The target is MerR from Enterococcus faecalis, though the sequence used may cover only one domain. The site is a mostly helical surface with some adjoining loop, where leucine, isoleucine and phenylalanine side chains lie alongside charged residues.

Target sequence: MTTRTNPYDPKNSNLIKIGSNLKRLRNKKKLSIETFSEKVSLSSKSISNYERGLNLISIESIIRIHESGLFEEYNLLDLFQILIIDVFDSSEK

Starting minibinder, 93 residues: SILEALEELIEEIEKEVEKAEKSGASKKELKELKRILKILKAIYRYLKLQEEYGDEDAENVYELFLVILKREGTNPKVASMFEKFLEKLKEEQ

The predicted pose of the binder on its target:
Amino acid sequence: MTTRTNPYDPKNSNLIKIGSNLKRLRNKKKLSIETFSEKVSLSSKSISNYERGLNLISIESIIRIHESGLFEEYNLLDLFQILIIDVFDSSEK
Amino acid sequence: SILEALEELIEEIEKEVEKAEKSGASKKELKELKRILKILKAIYRYLKLQEEYGDEDAENVYELFLVILKREGTNPKVASMFEKFLEKLKEEQ
């Protein structure tokens, strides 16, 4: 499987975890990748690559997700906590 | 650099945790300092990884840390340290 890379490389594990968290947020809103991408003003390719752990989601992309209004219950720090901080907290104690 | 400035902020807060432990600070104050420290360390690891992808955006980092300061910076010493860090970020631009 080309999506499962070297398990001994912790940065790959982190990207996969971050992508999984993004997918969970999208699924909570019950949106397809295509619809979610449109609402947050990012390409569907970018969202797909983030969710698959192929690319590291940027702060700019997280800001766009926040500004979209899809997650009115969260401020920018809340989104960063869910997507990024929780991943690095769990991997480094 | 952004990472150098963040390392300095983390070190300053680590010293404040040590001082608070030695002076017998309240459990609430120690928990707040340690929470902030965990957040900053996670962000440091994220930014270090982001640098590998060549996506370093000081303006977006500034916005994120401004939100962190507003949410977590109720301690005057922490707020002062964050303000110094934010000033360094503006100089790095």

Nothing here is measured: the structures are predicted, and the effect of each replacement is inferred from those predictions.

The binder meets the site with its second and third helices. Every replacement is in the binder, and each mutant is compared with the parent sequence, meaning the best design so far.

The first mutant changes glutamate 63 to proline and leucine 64 to glutamine, both in helix 3. Glu63 rests on target Leu76, near the like charge of target Glu67, and Leu64 lies against target Phe80. Predicted affinity decreases sharply. The pose shifts, Pro63 makes no lasting contact, and Gln64 meets target Ile59 and hydrogen-bonds to the target Glu60 backbone. Proline may distort the helix, and glutamine probably suits the nonpolar surface poorly.

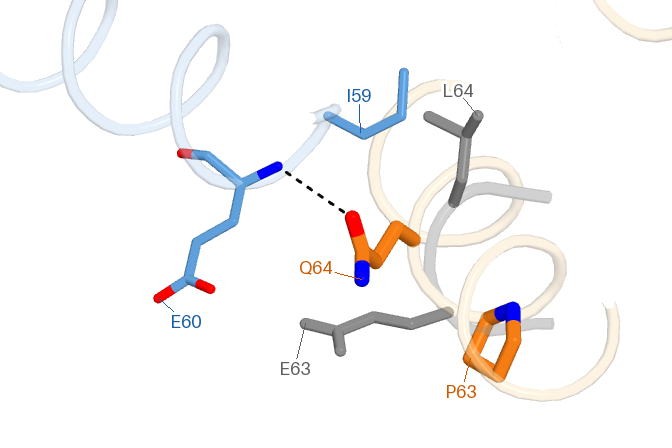
Glutamate 63 to proline and leucine 64 to glutamine, with the old binder overlaid on the new pose, old side chains gray, new ones orange, and target Ile59 and Glu60 blue. Dashes in these pictures mark polar contacts in a single prediction; some don't hold up in repeat predictions, and the text doesn't count them.

Next come asparagine 60 to histidine and isoleucine 68 to leucine. From helix 3, Asn60 touches target Ile59, Glu60 and Ile63, and Ile68 touches target Leu77. The mutant ranks about the same, and the parent sequence stays. Both new side chains keep those partners, which may explain the tolerance.

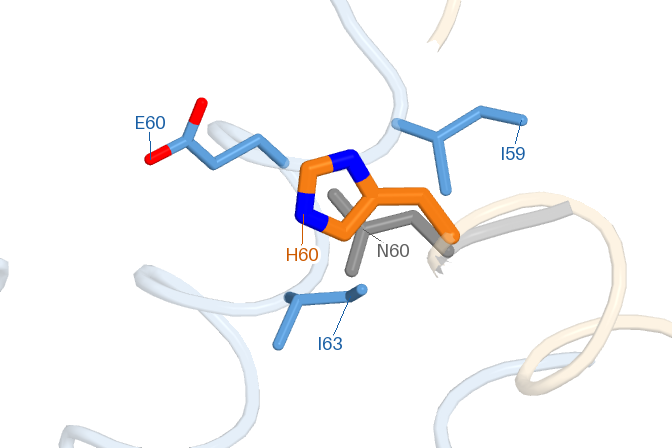
Asparagine 60 to histidine beside target Ile59, Glu60 and Ile63.

Glutamine 50 to histidine, in helix 2, is paired with leucine 64 to isoleucine. The original residues contact target Leu56 and Phe80, respectively. This mutant is predicted to bind worse. His50 adds target Ser58 and Ile64 adds target Ile59 and Leu76, while contacts with target Ser91 and Leu15 disappear elsewhere. Extra neighbors need not mean a better fit, and isoleucine's branching near the backbone may sit awkwardly here.

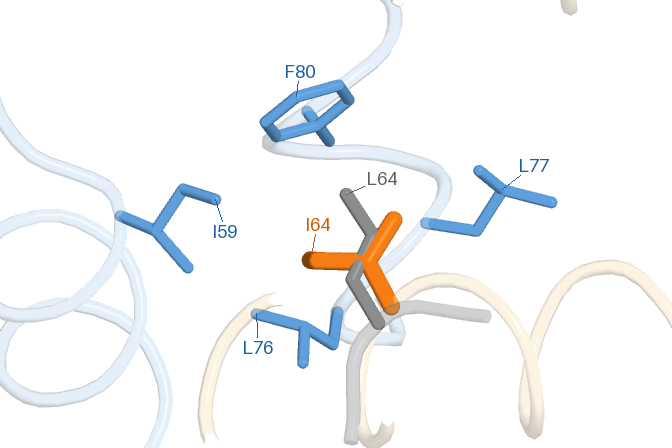
Leucine 64 to isoleucine among target Ile59, Leu76, Leu77 and Phe80.

Asparagine 60 to glycine removes the side chain lying on target Ile59, Glu60 and Ile63, while glutamate 72 to leucine alters a helix 3 residue that grazes target Leu77. The modelled interface deteriorates. Gly60 only brushes the two isoleucines, and Leu72 has no stable partner. Lost packing and glycine's weak preference for helices are plausible causes.

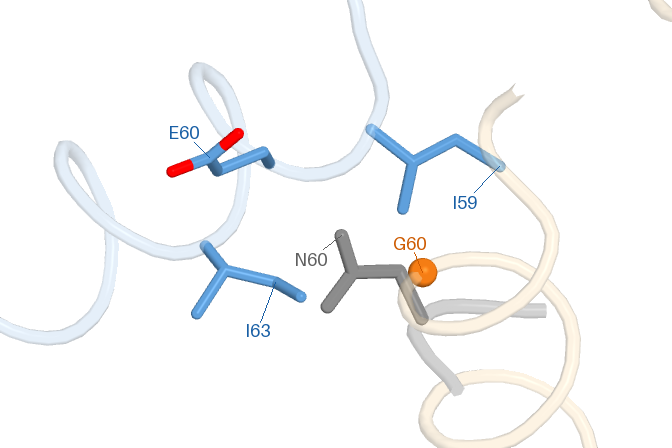
Asparagine 60 to glycine facing target Ile59, Glu60 and Ile63.

Another mutant combines arginine 45 to valine with leucine 64 to phenylalanine. Arg45, in helix 2, lies on target Phe88, hydrogen-bonds to its backbone and to target Ser91, and forms a salt bridge with target Glu92; Leu64 touches target Phe80. The pair is computed to be strongly unfavorable. Val45 keeps only the packing on target Phe88, and Phe64 trades its old partner for target Ile59, Ile63 and Leu76. Binder Tyr46 loses target Phe80 and Phe88, suggesting that the larger ring may unsettle nearby packing.

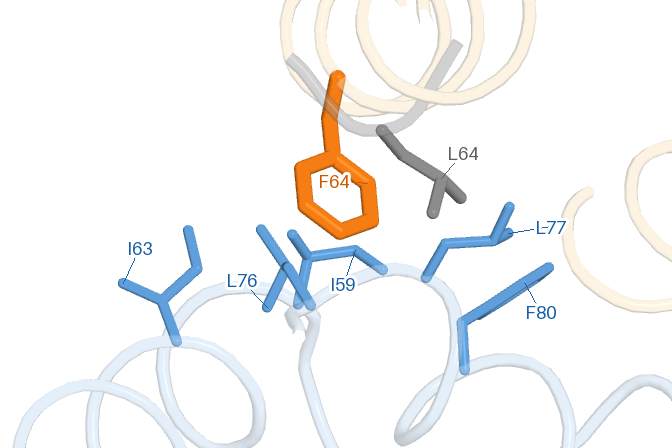
Leucine 64 to phenylalanine with target Ile59, Ile63, Leu76 and Phe80.

Arginine 45 to glycine comes with isoleucine 68 to leucine, altering the partner of target Phe88, Ser91 and Glu92 and a partner of target Leu77. The result ranks worse. Gly45 scarcely reaches target Phe88, whereas Leu68 keeps its contact. Since Leu68 appears in an earlier neutral mutant, glycine is the likelier cause.

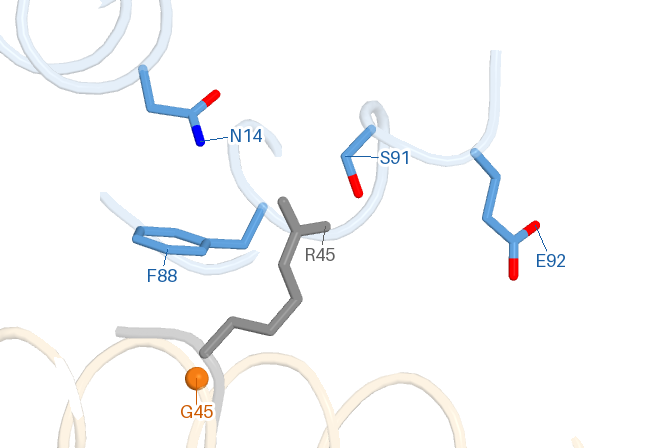
Arginine 45 to glycine near target Phe88, Ser91 and Glu92.

Leucine 47 to phenylalanine and leucine 64 to methionine follow. Leu47, in helix 2, skims target Ile59, and Leu64 sits on target Phe80. Predicted affinity decreases greatly. Phe47 remains marginal, while Met64 exchanges target Phe80 for Ile59. A flexible methionine may fail to reproduce leucine's fit, though the added bulk at 47 could also matter.

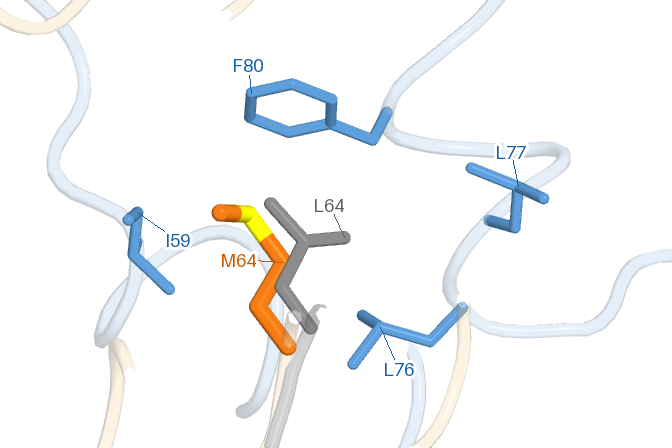
Leucine 64 to methionine amid target Ile59, Leu76, Leu77 and Phe80.

Within helix 3, valine 61 to lysine joins glutamate 63 to leucine. Val61 lightly touches target Ile59, and Glu63 contacts target Leu76. This design ranks far worse. Lys61 now lies against target Ile59, and Leu63 has no steady contact. Placing a charge beside a nonpolar side chain may cost more than is gained by removing the repulsion from target Glu67.

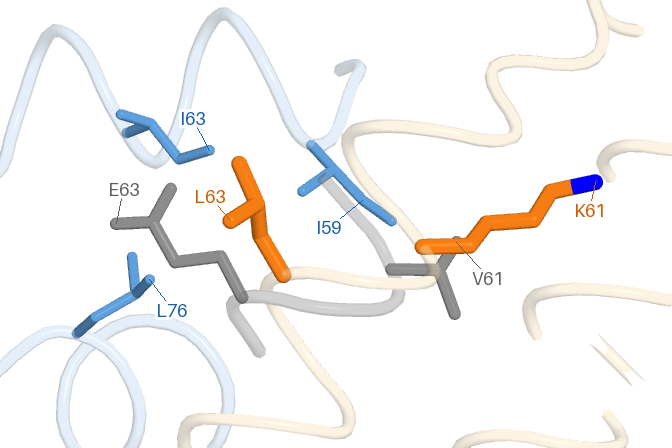
Valine 61 to lysine and glutamate 63 to leucine, with target Ile59, Ile63 and Leu76.

The same neighbors of target Ile59 and Leu76 change again, now valine 61 to aspartate and glutamate 63 to glutamine. The modelled interface deteriorates severely. In a shifted pose, Asp61 meets target Ile59, Gln63 lacks a partner, and binder Tyr46 loses target Phe80 and Phe88. Position 61 may reject either charge, but both mutants also remove Glu63, so the causes cannot be separated.

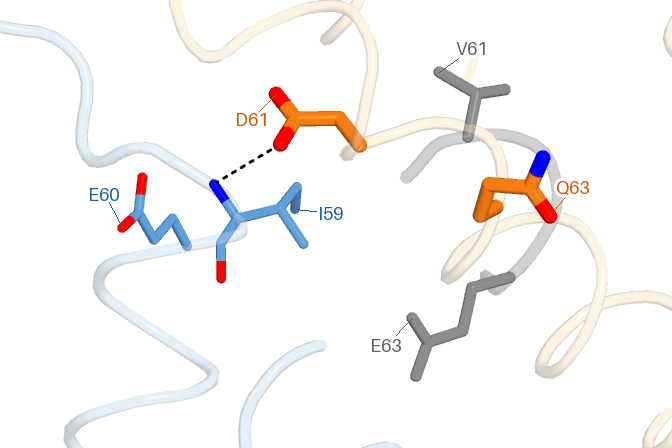
Valine 61 to aspartate and glutamate 63 to glutamine near target Ile59 and Glu60, with the old binder overlaid on the new pose.

Tyrosine 46 to threonine is tested with glutamate 72 to leucine. From helix 2, Tyr46 nestles among target Leu56, Ile59, Phe80, Ile84 and Phe88 and hydrogen-bonds to the backbone of target Ile57 and Ile59; Glu72 just reaches target Leu77. The mutant is predicted to bind far worse. It cannot be placed reliably on the target, so its contacts are unknown. Threonine is probably too short to fill the pocket or reach those backbone groups.

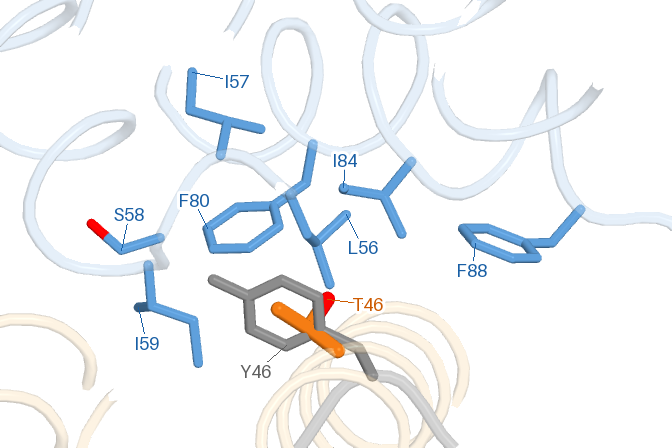
Tyrosine 46 to threonine with target Leu56, Ile57, Ile59, Phe80, Ile84 and Phe88.

Tyrosine 46 to arginine changes that same pocket residue, and glutamate 63 to leucine changes the one on target Leu76. The combination is computed to be highly unfavorable. Again no dependable pose emerges. Arginine has length but would bring a charge into nonpolar surroundings, and Leu63 may add to the loss.

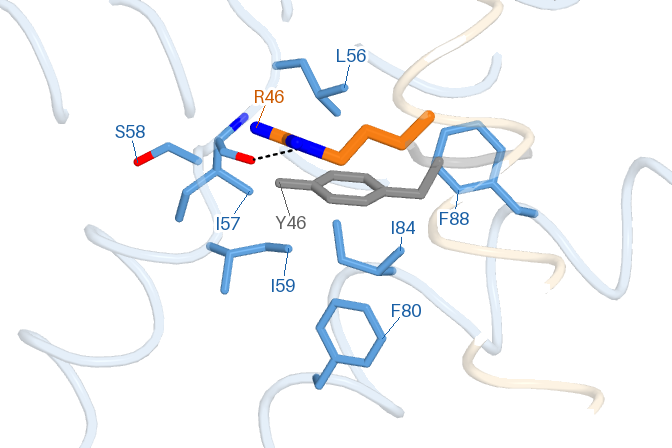
Tyrosine 46 to arginine with target Leu56, Ile57, Ile59, Phe80, Ile84 and Phe88.

The next replacements are tyrosine 53 to glutamate, in helix 2, and arginine 71 to leucine, in helix 3. Tyr53 leans on target Leu56, while Arg71 touches target Leu77, hydrogen-bonds to target Asn75 and pairs with target Asp78. Predicted affinity increases, and this mutant becomes the parent sequence. Glu53 keeps target Leu56 and gains a salt bridge to target Lys11, while Leu71 retains only target Leu77. Elsewhere, binder Glu56 bonds to the target Glu60 backbone and binder Glu72 settles on target Leu77, though binder Arg45 loses its salt bridge. The new charge pair, the nonpolar match at 71, or both may be responsible.

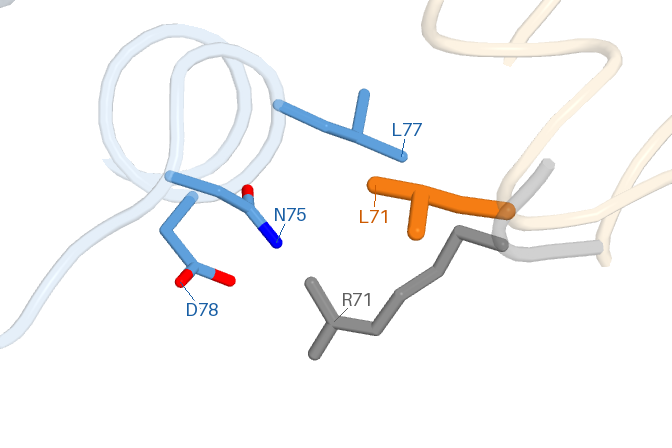
Arginine 71 to leucine beside target Asn75, Leu77 and Asp78.

On this background, helix 2 takes isoleucine 36 to leucine and arginine 45 to proline. Ile36 has no regular target contact, and Arg45 still lies on target Phe88 and bonds to its backbone. The mutant ranks better, and both replacements are carried forward. Leu36 remains without a partner, while Pro45 rests on target Phe88 without the hydrogen bond. Proline's ring may suit that aromatic surface, but it usually strains a helix, and the contacts do not clearly explain the gain.

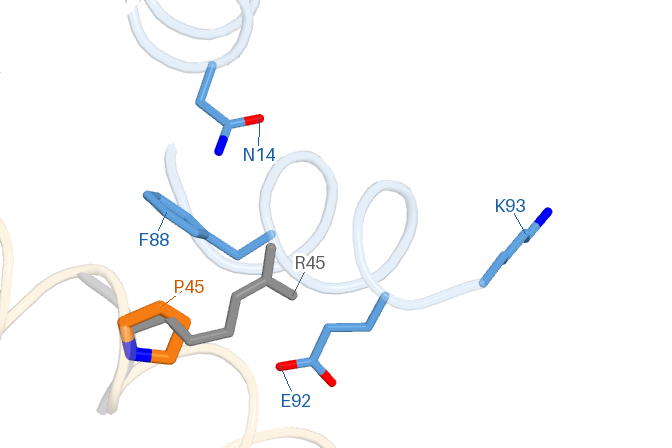
Arginine 45 to proline near target Asn14, Phe88, Glu92 and Lys93.

Leucine 49 to methionine is combined with alanine 79 to arginine. Leu49, in helix 2, now touches target Lys11 and Phe88, and Ala79, in helix 4, has no steady partner on the target. Predicted affinity is essentially unchanged, so neither is kept. Met49 reaches target Leu15 and Leu56 as well, to no evident benefit, and Arg79 stays out of the interface.

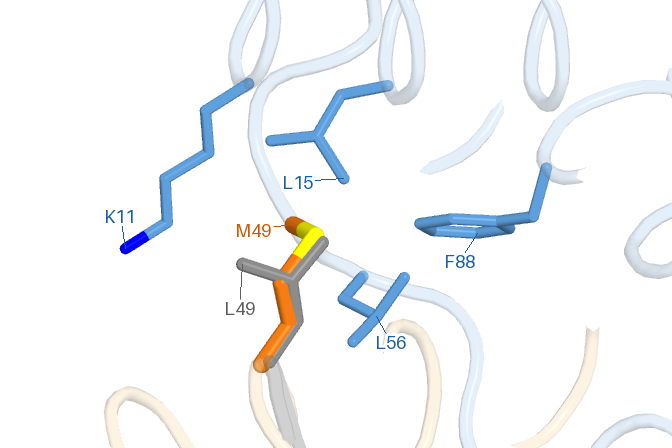
Leucine 49 to methionine among target Lys11, Leu15, Leu56 and Phe88.

Leucine 49 to methionine, beside target Lys11 and Phe88, returns with asparagine 60 to glycine, beside target Ile59, Glu60 and Ile63. This pairing is computed to be unfavorable. Met49 makes the same wider contacts, but Gly60 hardly meets the target, binder Glu53 loses its salt bridge, and binder Glu56 lets go of target Ile59. Given the preceding neutral result, glycine probably accounts for the decline.

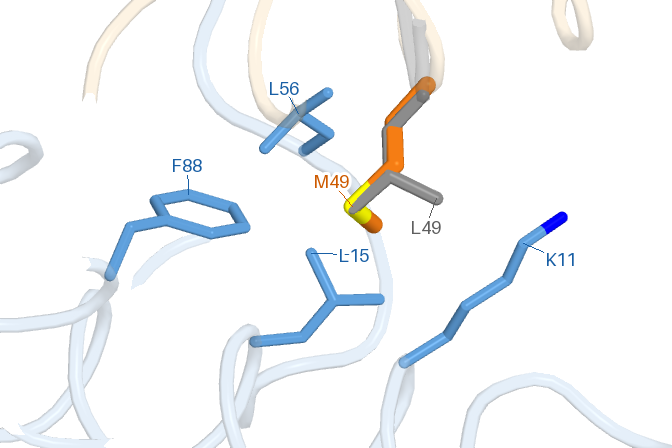
Leucine 49 to methionine in this mutant, with target Lys11, Leu15, Leu56 and Phe88.

In helix 2, leucine 47 to glycine accompanies glutamate 52 to lysine. Leu47 only grazes target Ile59, whereas Glu52 forms a salt bridge with target Lys11. Predicted affinity decreases steeply. No trustworthy pose is found. Lys52 may repel target Lys11, and Gly47 may weaken the helix that presents binder Tyr46.

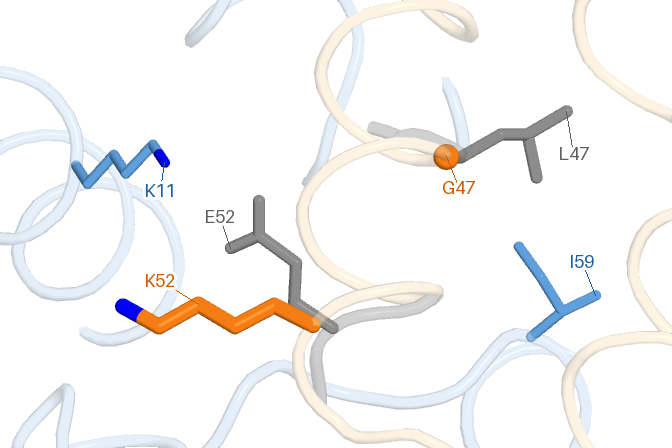
Leucine 47 to glycine and glutamate 52 to lysine, with target Lys11 and Ile59.

Asparagine 60 to glycine is then paired with alanine 79 to arginine. Asn60 covers target Ile59, Glu60 and Ile63, and Ala79 lies outside the interface. The design is predicted to bind worse. Gly60 keeps only a faint contact with target Ile59, and Arg79 gains no partner. All three mutants with Gly60 fall behind despite different companions, which suggests that a side chain is needed here.

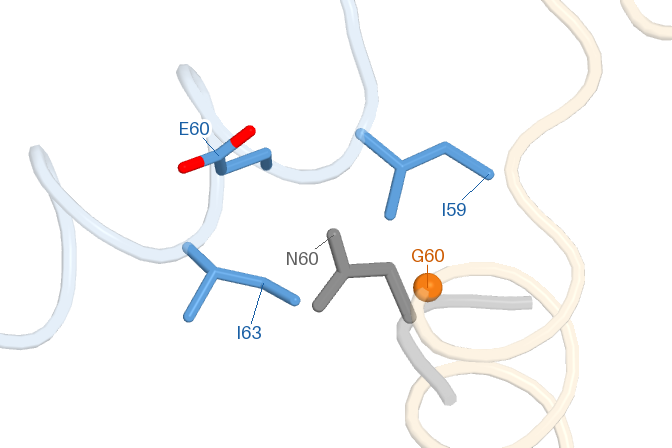
Asparagine 60 to glycine opposite target Ile59, Glu60 and Ile63.

Isoleucine 68 to valine and glutamate 72 to proline both affect helix 3 near target Leu77, which Ile68 now brushes and Glu72 rests against. The modelled interface deteriorates. Neither new residue holds a contact, and although binder Val67 picks up target Leu77, binder Tyr46 loses target Phe80. Shorter side chains or a proline distortion may loosen this end of the helix.

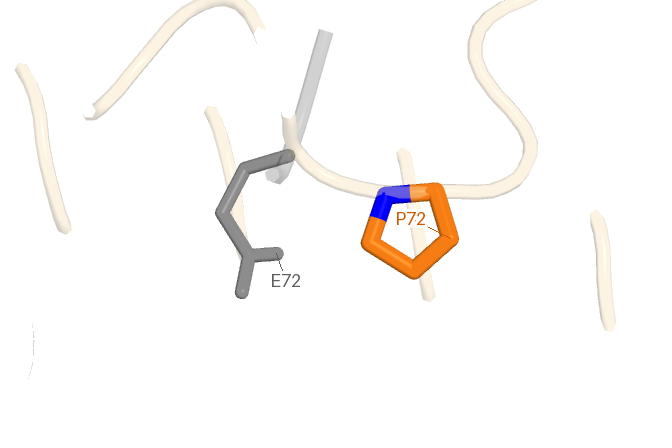
Glutamate 72 to proline, with the old binder overlaid on the new pose and no target residue near enough to draw.

Alanine 5 to glutamate, in helix 1, is made with isoleucine 43 to leucine, in helix 2. Ala5 has no stable target contact, and Ile43 touches target Ile85. The mutant ranks level with the parent sequence, which is retained. Glu5 finds no partner, and Leu43 keeps target Ile85, as might be expected of a similar side chain. Binder Glu52 loses its salt bridge to target Lys11 without apparent cost.

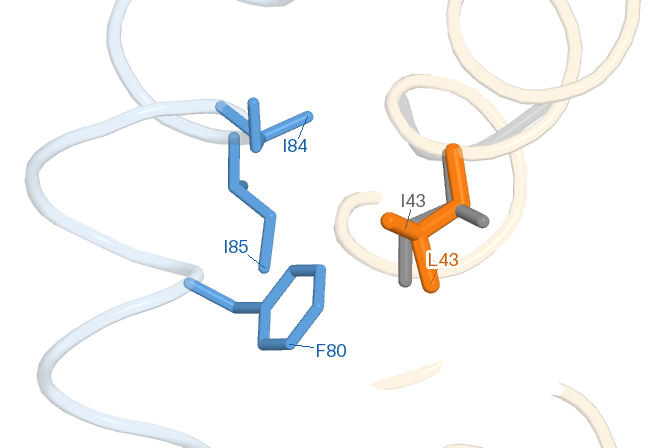
Isoleucine 43 to leucine near target Phe80, Ile84 and Ile85.

The best design overall carries isoleucine 36 to leucine, arginine 45 to proline, tyrosine 53 to glutamate and arginine 71 to leucine. It ranks better than the start, and its interface is predicted with confidence.

Final sequence: SILEALEELIEEIEKEVEKAEKSGASKKELKELKRLLKILKAIYPYLKLQEEEGDEDAENVYELFLVILKLEGTNPKVASMFEKFLEKLKEEQ

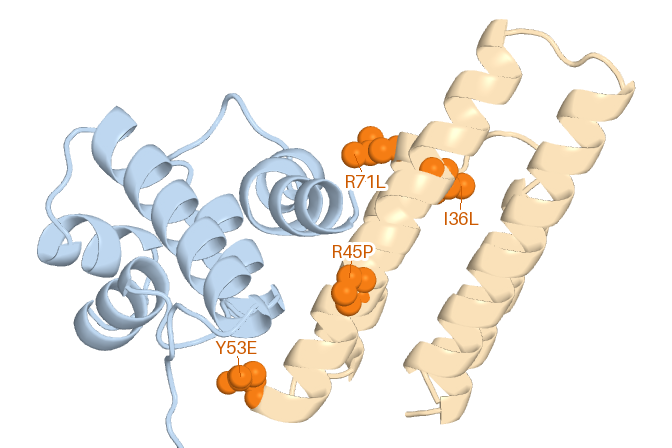
The final complex, with the target pale blue, the binder pale orange, and side chains that differ from the start as orange spheres.

The predictions favor an interface built around binder Tyr46, whose ring lies among target Leu56, Ile59, Phe80, Ile84 and Phe88 and whose hydroxyl can bond to the target backbone. Nearby they favor leucine at 64, against target Ile59 and Phe80; mutants with glutamine, isoleucine, phenylalanine or methionine there all rank worse. Position 60 appears to need a side chain, such as asparagine or histidine, that covers target Ile59, Glu60 and Ile63. Position 45 does best when it keeps contact with target Phe88, but arginine's polar bonds seem dispensable.

Around this core, the favored design offers Glu52 and Glu53 to target Lys11, Lys38 to target Asp89, nonpolar residues at 39, 42 and 43 to target Ile85, and Leu71 and Glu72 to target Leu77. The predictions argue against replacing binder Tyr46 or Glu63, and against glycine at 45, 47 or 60, a charge at 61, lysine at 52 and proline at 72. Because every mutant carries two replacements, these preferences are firmest where they recur with different companions, as at binder positions 46, 60 and 64.